# Side-chain swaps in a nanobody against a DUF985 protein

A tryptophan on one of the target's strands is the landmark of this site, offering a broad aromatic face among small nonpolar and charged residues. The target is a DUF985 domain-containing protein from Paracoccaceae, and the binder is a 113-residue nanobody.

Target sequence: MTPTPEHYIKALNLEPHAEGGWYNRKWREDDGTERGSASAIYYLLEEGQKSAWHRNTFAEMWLWHAGHPLIIETCSDQDGPVSRQTVDQLHPQGFVAKDLWQTARPVSGWTLVTCVVSPGFDVSGWELAPEGWAPSAGLKA

Starting nanobody: DVQLVESGGGLVQPGGSLRLSCAASESLSSIKFMAWYRQGPGEQRELVAVISRGAVTMYADSVKGRFTISRDNAKNMVYLLMSNLRPEDTAVYYCNRTNQEPWGQGTQVTVSS

Co-folded model of the target and the binder:
């Protein structure tokens, strides 16, 4: 039986994420600081969902697990060129440096990933782009 | 521009509760995200809670389990219910459309015995 998004949502106890999609935090490395040295979530995007444009004061790795390929787009500012990574079964690791604007969406269907961040995630280091915000520049050639 | 007016702050003892209100000058129903921020003395303004149009919420770890953000799109109001308040929650609290000008004047919360 091929797992569906609903199967993963139930099995992994995923909840809606304000950025979009579904998540559950499964791990945080406690190093005595409020945020910890790293944390990880499962993250699922269904068809038509995306990780809204946001930026973080921490670095992030996207690790593909299942479903369809995921496109990750980044830019340093609204006027700068957009860079694109695709993560999939053959190339499962994507990296986003701190302070880059980023968004992600499945190429088609749905995608399940793990997102690992360092230092650990907290909303104090997370900034959603304003409503209507999008890069004005096209993809980097 | 959306004008935002915060209210409901005050002096409260540790362990107490307050409900902050934010009145918006325009309909919230088209605004994807609303948030509460706070700024303590000598500190940077920090995000405390965010709520999407679909009522999906996220919180800073320092307030999770104690604060609840909500929105009433029909009344153009955003709320922050704060419980089990601690001295470190002392700050000026602001609501916003996720870090966009203009900011309101904020409402002062002081937690002190």
């Amino acid at each position: 039986m091929t797992p569906t998004p609903e199967h993963y949502i139930k099995a992994l106890n995923l909840e809606p994420h304000a950025e979009g999609g579904w998540y559950n935090r499964k791990w945080r490395e406690d190093d005595g600081t409020e945020r910890g040295s790293a944390s990880a979530i499962y993250y699922l995007l269904e068809e038509g969902q995306k990780s809204a444009w946001h930026r973080n004061t921490f670095a992030e790795m996207w690790l593909w697990h299942a479903g369809h390929p995921l496109i990750i787009e980044t830019c340093s500012d609204q006027d700068g060129p957009v860079s694109r990574q695709t993560v999939d079964q053959l190339h499962p690791q994507g990296f986003v440096a701190k302070d880059l604007w980023q968004t992600a969406r499945p190429v088609s269907g749905w995608t399940l990933v793990t997102c690992v961040v360092s230092p650990g995630f907290d909303v104090s280091g997370w900034e959603l782009a304003p409503e209507g915000w999008a890069p004005s520049a096209g993809l980097k050639a | 521009d959306v004008q935002l007016v915060e209210s409901g702050g005050g002096l409260v003892q540790p362990g107490g509760s307050l409900r902050l209100s934010c009145a918006a000058s325009e309909s919230l129903s088209s605004i994807k995200f609303m948030a509460w921020y706070r700024q303590g003395p000598g500190e940077q303004r920090e995000l405390v809670a965010v709520i999407s149009r679909g009522a999906v919420t996220m919180y800073a770890d320092s307030v999770k389990g104690r604060f609840t953000i909500s929105r009433d799109n029909a009344k153009n109001m955003v709320y922050l219910l704060m419980s089990n308040l601690r001295p470190e929650d002392t700050a000026v609290y602001y609501c916003n459309r996720t870090n966009q000008e203009p900011w309101g004047q904020g409402t002062q919360v002081t937690v002190s015995s």

All structures here are computed, and the effect of each swap is inferred from those predictions rather than measured. Numbering runs sequentially along each chain, not by an antibody scheme.

At the outset, the nanobody's Leu47, Val50 and Met58 rest on that tryptophan, Trp126, while CDR1 and CDR3 meet the target's stretch from Glu127 to Glu131. Each mutant is compared with the baseline, the best design up to that point.

## What does histidine in place of Met58 do in CDR2?

The predicted effect is negative, and the swap is dropped. Methionine nestles against the target's His17, Ala18, Phe121, Val123 and Trp126, whereas the mutant cannot be placed on the target with confidence. A rigid, polar ring probably suits this largely nonpolar patch less well than a flexible chain.

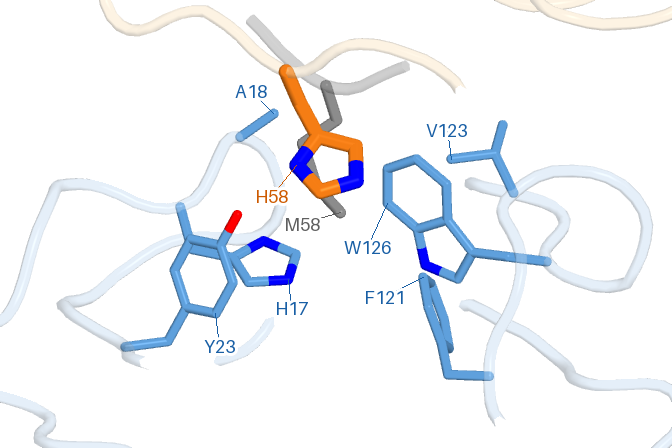
Histidine (orange) in place of Met58 (gray), with target residues in blue, including His17, Phe121, Val123 and Trp126. Only one of the repeated predictions is pictured each time, with dashes for its possible hydrogen bonds; some don't hold up in repeat predictions, and the text doesn't count them.

## How does threonine in place of Ser52 fare in CDR2?

Predicted affinity is far higher, and this mutant becomes the baseline. Serine has no lasting contact with the target, but threonine leans on the target's Ala18. Its extra methyl group may fill a small gap while preserving the hydroxyl.

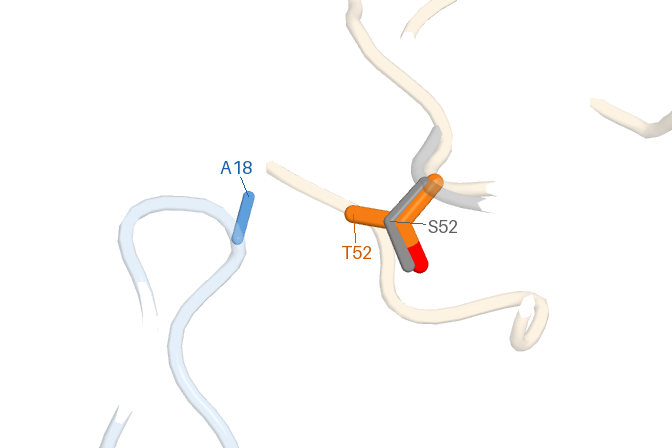
Threonine in place of Ser52, with the target's Ala18.

## What happens with arginine in place of Thr98 in CDR3?

The mutant is expected to be a weaker binder, so threonine stays. Arginine gives up threonine's contact with the target's Leu128, lying instead along Ala129, Pro130 and Glu131 and hydrogen-bonding to the Ala129 backbone. The nanobody's Met58 also loses touch with Trp126, suggesting that the long side chain disturbs the fit elsewhere.

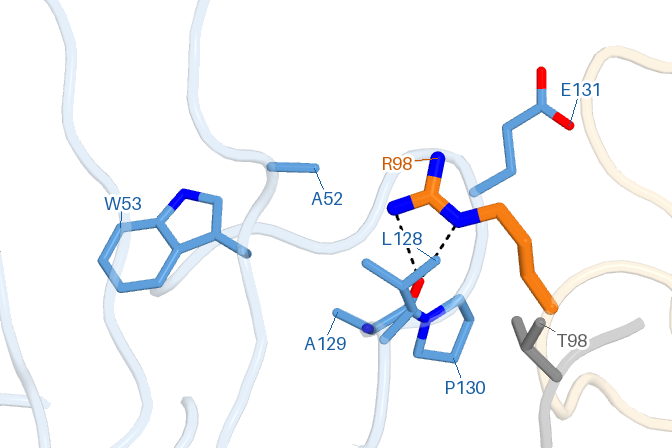
Arginine in place of Thr98, with the target's Leu128 through Glu131.

## Does lysine in place of Tyr59 matter in CDR2?

Predicted affinity is about the same, and the baseline stands. Either side chain only grazes the target's Val123, which may be why trading a ring for a charge matters so little.

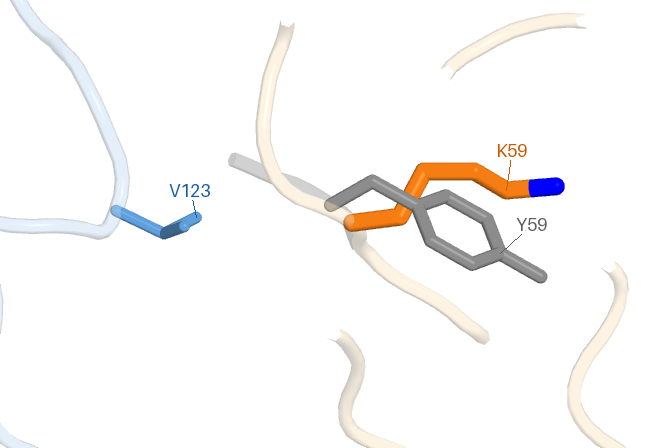
Lysine in place of Tyr59, with the target's Val123.

## What comes of tryptophan in place of Phe33 in CDR1?

The predicted effect is positive, and the swap is carried forward. In the baseline, phenylalanine rests only on the target's Leu128. Tryptophan keeps that contact, reaches the target's Ala52 and Glu131, and hydrogen-bonds to the Ala18 backbone through a ring NH that phenylalanine lacks. These gains seem to outweigh the lost contact between the nanobody's Leu47 and the target's Val123.

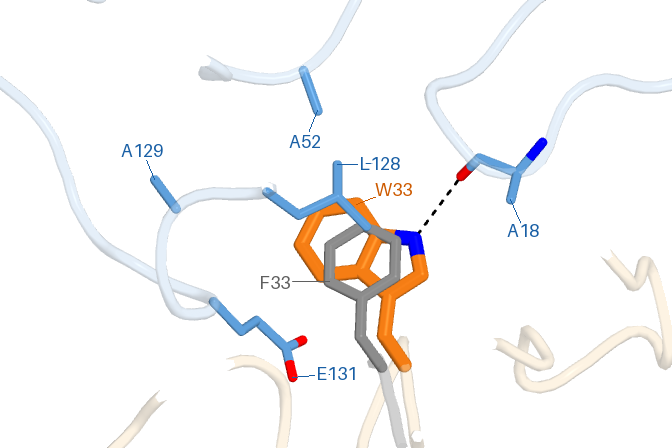
Tryptophan in place of Phe33, with the target's Ala18, Ala52, Leu128 and Glu131.

## And histidine in place of Gln100, in CDR3?

The predicted effect is neutral, so glutamine remains. Histidine loses glutamine's contact with the target's Pro130, while the nanobody's Leu47 regains Val123 and its Asn99 settles against Glu127. These shifts may cancel out.

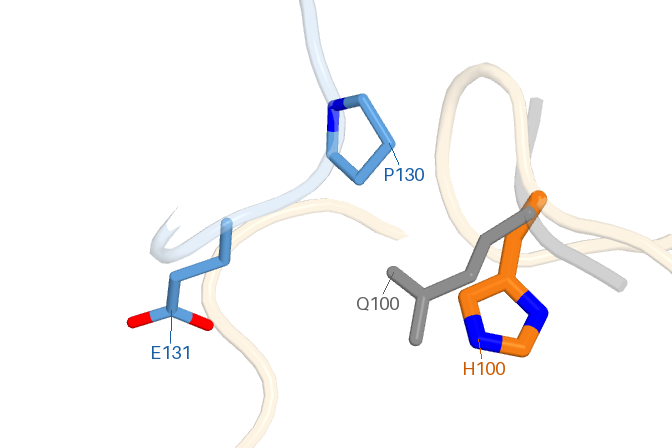
Histidine in place of Gln100, with the target's Pro130 and Glu131.

## What does glycine in place of Ala55 do in CDR2?

Predicted affinity hardly moves, and the swap is set aside. Neither residue holds a steady contact with the target, so the missing methyl group probably costs nothing at the interface.

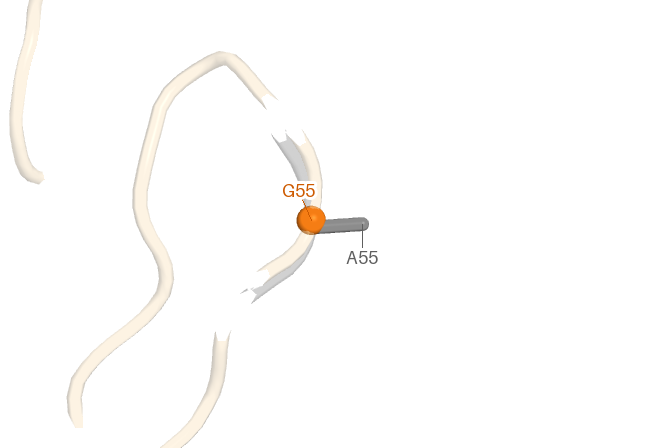
Glycine in place of Ala55, with no target residue near enough to draw.

## How does serine in place of Arg53 fare in CDR2?

The mutant is expected to bind about as well as the baseline, which is kept. Arginine's salt bridge to the target's Glu131 disappears and serine offers no replacement, though the nanobody's Leu47 again meets Val123. The bridge appears dispensable, as charge pairs exposed to water often are.

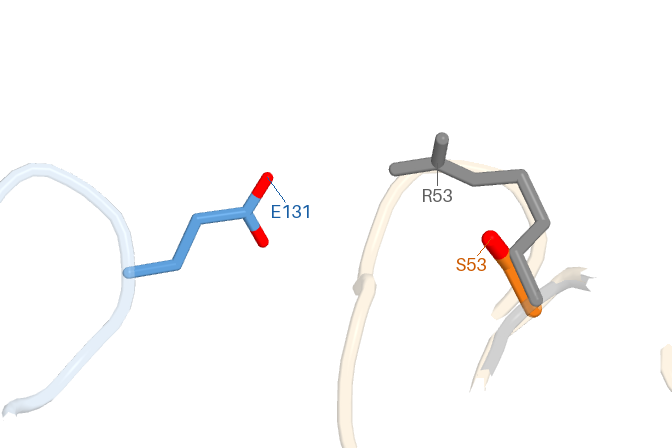
Serine in place of Arg53, with the target's Glu131.

## What about aspartate in place of Gly54, also in CDR2?

The predicted effect is negligible, and glycine stays. Neither residue engages the target steadily. The neighboring Arg53 loses its salt bridge to the target's Glu131, again at no evident cost.

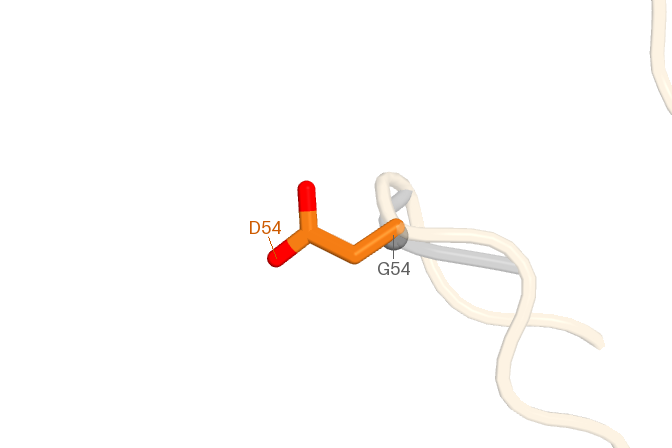
Aspartate in place of Gly54, with no target residue near enough to draw.

## Does asparagine in place of Ser30 matter in CDR1?

Predicted affinity is essentially unchanged, and so is the baseline. Both small polar residues merely brush the target's Glu131.

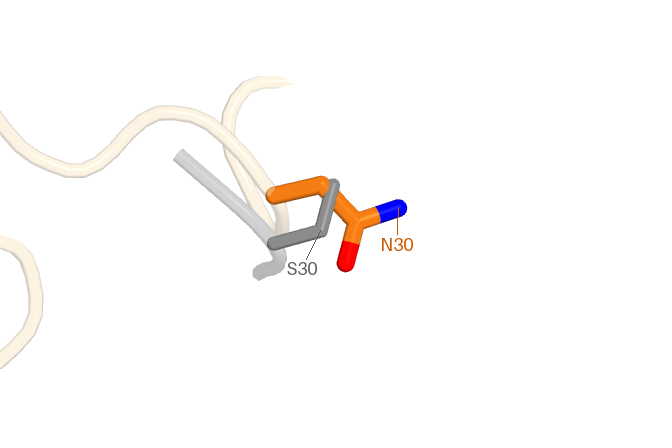
Asparagine in place of Ser30, with no target residue near enough to draw.

## What happens with serine in place of Thr98 in CDR3?

Predicted affinity is lower, and the swap is discarded. Lacking threonine's methyl group, serine leaves the target's Leu128 and only skims Pro130. The nanobody's Trp33 shifts its hydrogen bond from the backbone of Ala18 to that of Ala129 and loses Glu131, while its Val56 picks up Ala18. The methyl group may help seat this part of the interface.

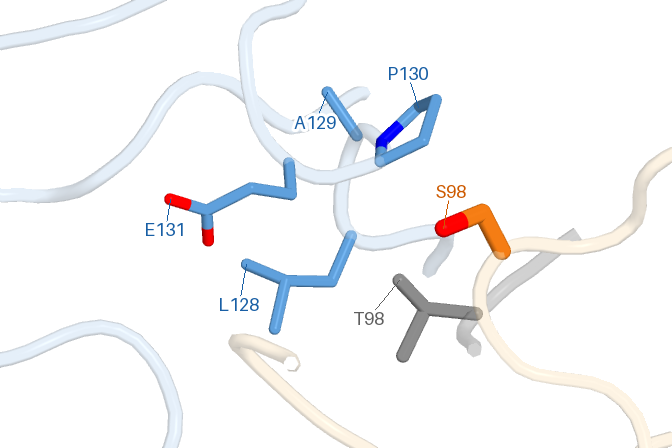
Serine in place of Thr98, with the target's Leu128 through Glu131.

## What does serine in place of Asn99 do in CDR3?

This mutant is expected to be a stronger binder and becomes the baseline. Serine keeps asparagine's hydrogen bond to the target's Glu127 and also sits snugly against that residue. The shorter side chain may draw the loop closer, since the nanobody's Thr98 now hydrogen-bonds to the target's Ala129 backbone. Elsewhere on the nanobody, Leu47 regains Val123, Arg53 loses its salt bridge and Val56 parts from His17.

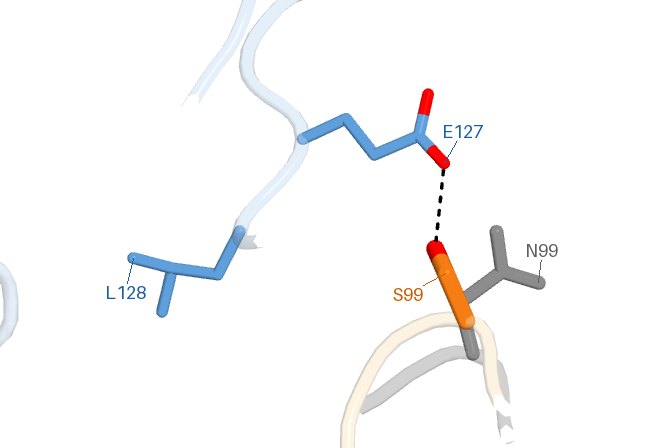
Serine in place of Asn99, with the target's Glu127 and Leu128.

## How does methionine in place of Thr98 fare in CDR3?

The predicted effect is negative, so threonine is retained. Methionine still touches the target's Leu128 but makes no hydrogen bond to Ala129. The neighboring Ser99 also loses its hold on the target's Glu127, which suggests that a long side chain here displaces the loop.

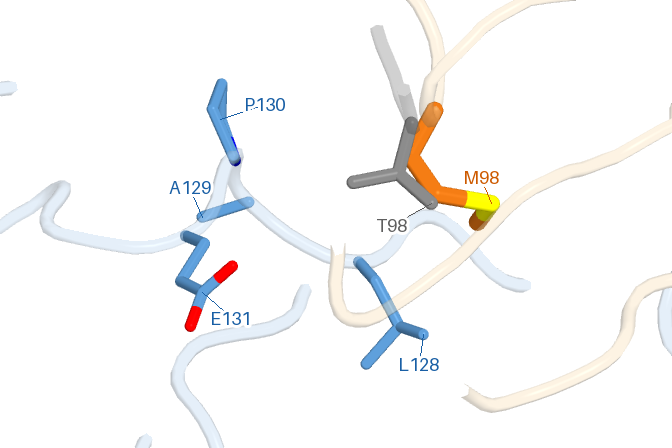
Methionine in place of Thr98, with the target's Leu128 through Glu131.

## What comes of isoleucine in place of Ser99 in CDR3?

A weaker binder is expected, and serine stays. Isoleucine lies against the target's Glu127 but, unlike serine or asparagine, has no side-chain group to hydrogen-bond with it. The nanobody's Thr98 loses its bond to Ala129 too. Restored contacts from the nanobody's Arg53 to Glu131 and Val56 to His17 apparently do not compensate.

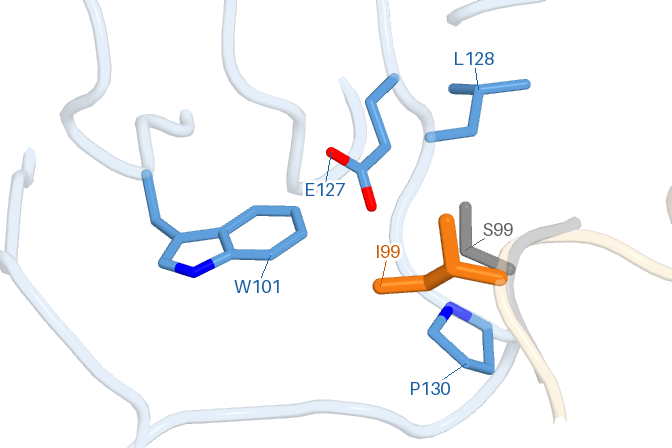
Isoleucine in place of Ser99, with the target's Glu127, Leu128 and Pro130.

## What does arginine in place of Trp33 do in CDR1?

Predicted affinity is about level, so tryptophan is kept. Arginine gives up the ring's contacts with the target's Ala52, Leu128 and Glu131, but hydrogen-bonds to the backbone of both Ala18 and Glu19. The nanobody's Val56 also gains Ala18. Extra hydrogen bonding may make up for the lost packing.

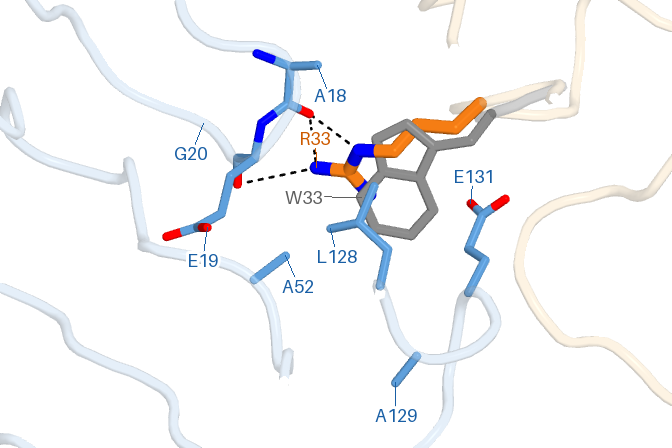
Arginine in place of Trp33, with the target's Ala18, Glu19, Ala52, Leu128 and Glu131.

## And tyrosine in place of Trp33?

Predicted affinity is far lower, and the baseline holds. Of tryptophan's partners on the target, tyrosine keeps only Leu128. The nanobody's Thr98 loses its bond to Ala129 and Ser99 its packing on Glu127, although Val56 gains His17 and Ala18. Like phenylalanine, tyrosine misses the hydrogen bond to Ala18 that tryptophan and arginine share, so that bond seems to matter more than an aromatic ring.

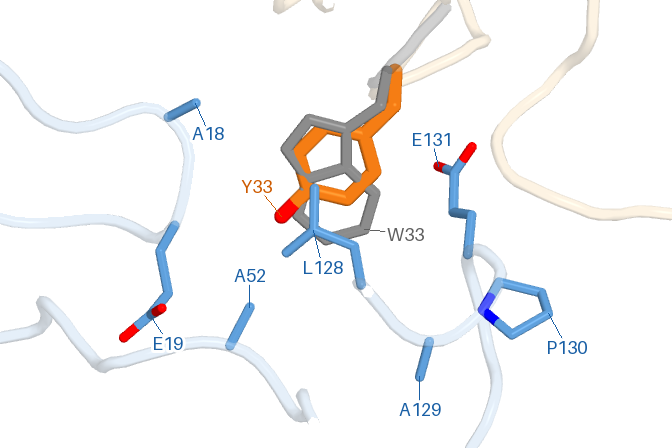
Tyrosine in place of Trp33, with the target's Ala18, Ala52, Leu128 and Glu131.

## What happens with proline in place of Thr98 in CDR3?

The predicted effect is neutral, and threonine remains. Proline keeps the contact with the target's Leu128 but loses the hydrogen bond to Ala129. The nanobody's Ser99 trades its packing on Glu127 for contact with Pro130 and a hydrogen bond to the Leu128 backbone, and its Val56 regains His17. A compact side chain that reaches Leu128 appears to be enough here.

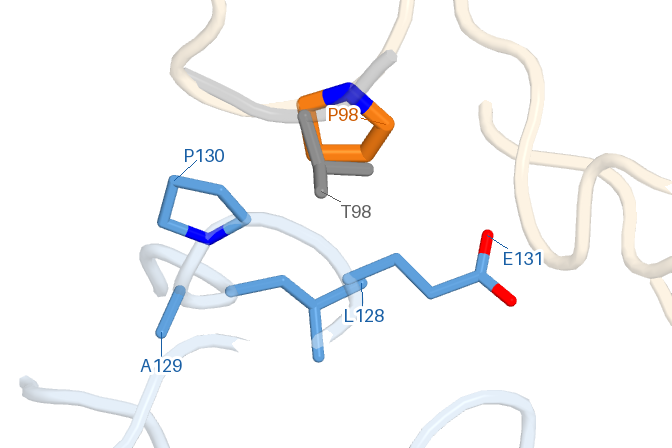
Proline in place of Thr98, with the target's Leu128 through Glu131.

## Which design comes out on top?

The best design carries threonine in place of Ser52, tryptophan in place of Phe33 and serine in place of Asn99. Its predicted affinity is far higher than the starting nanobody's, and its interface is modelled with confidence.

Final nanobody: DVQLVESGGGLVQPGGSLRLSCAASESLSSIKWMAWYRQGPGEQRELVAVITRGAVTMYADSVKGRFTISRDNAKNMVYLLMSNLRPEDTAVYYCNRTSQEPWGQGTQVTVSS

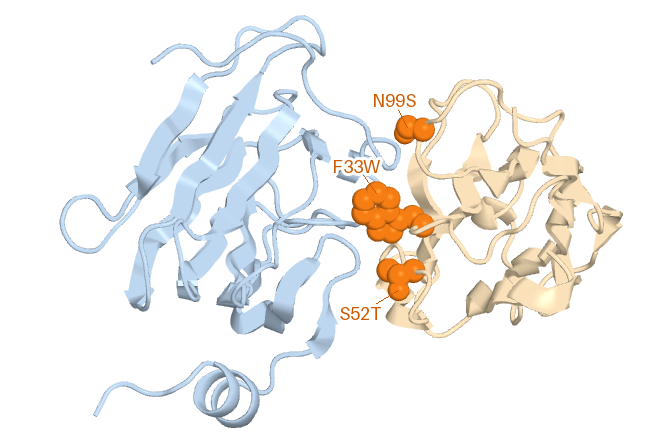
The final complex, with the target in pale blue, the nanobody in pale orange and side chains that differ from the start as orange spheres.

## What does this target want from a binder?

The predictions favor nonpolar cover for the target's Trp126, supplied by the nanobody's Leu47, Val50 and Met58. Nearby, the nanobody's Asp61 forms salt bridges with the target's Arg25 and Arg28, though of these framework and CDR2 residues only Met58 is tested by a swap.

Around the target's Ala18, they favor threonine at nanobody position 52 and, at 33, a side chain that hydrogen-bonds to the target's backbone, either tryptophan or arginine. In CDR3, they favor compact threonine or proline at 98 against the target's Leu128, and a small hydrogen-bond donor at 99 facing Glu127, with serine ahead of asparagine.

Nanobody positions 30, 53, 54, 55, 59 and 100 tolerate the swaps tried with no predicted gain. The predictions argue against histidine at 58, phenylalanine or especially tyrosine at 33, nonpolar isoleucine at 99, and a side chain at 98 as long as arginine or methionine or as small as serine.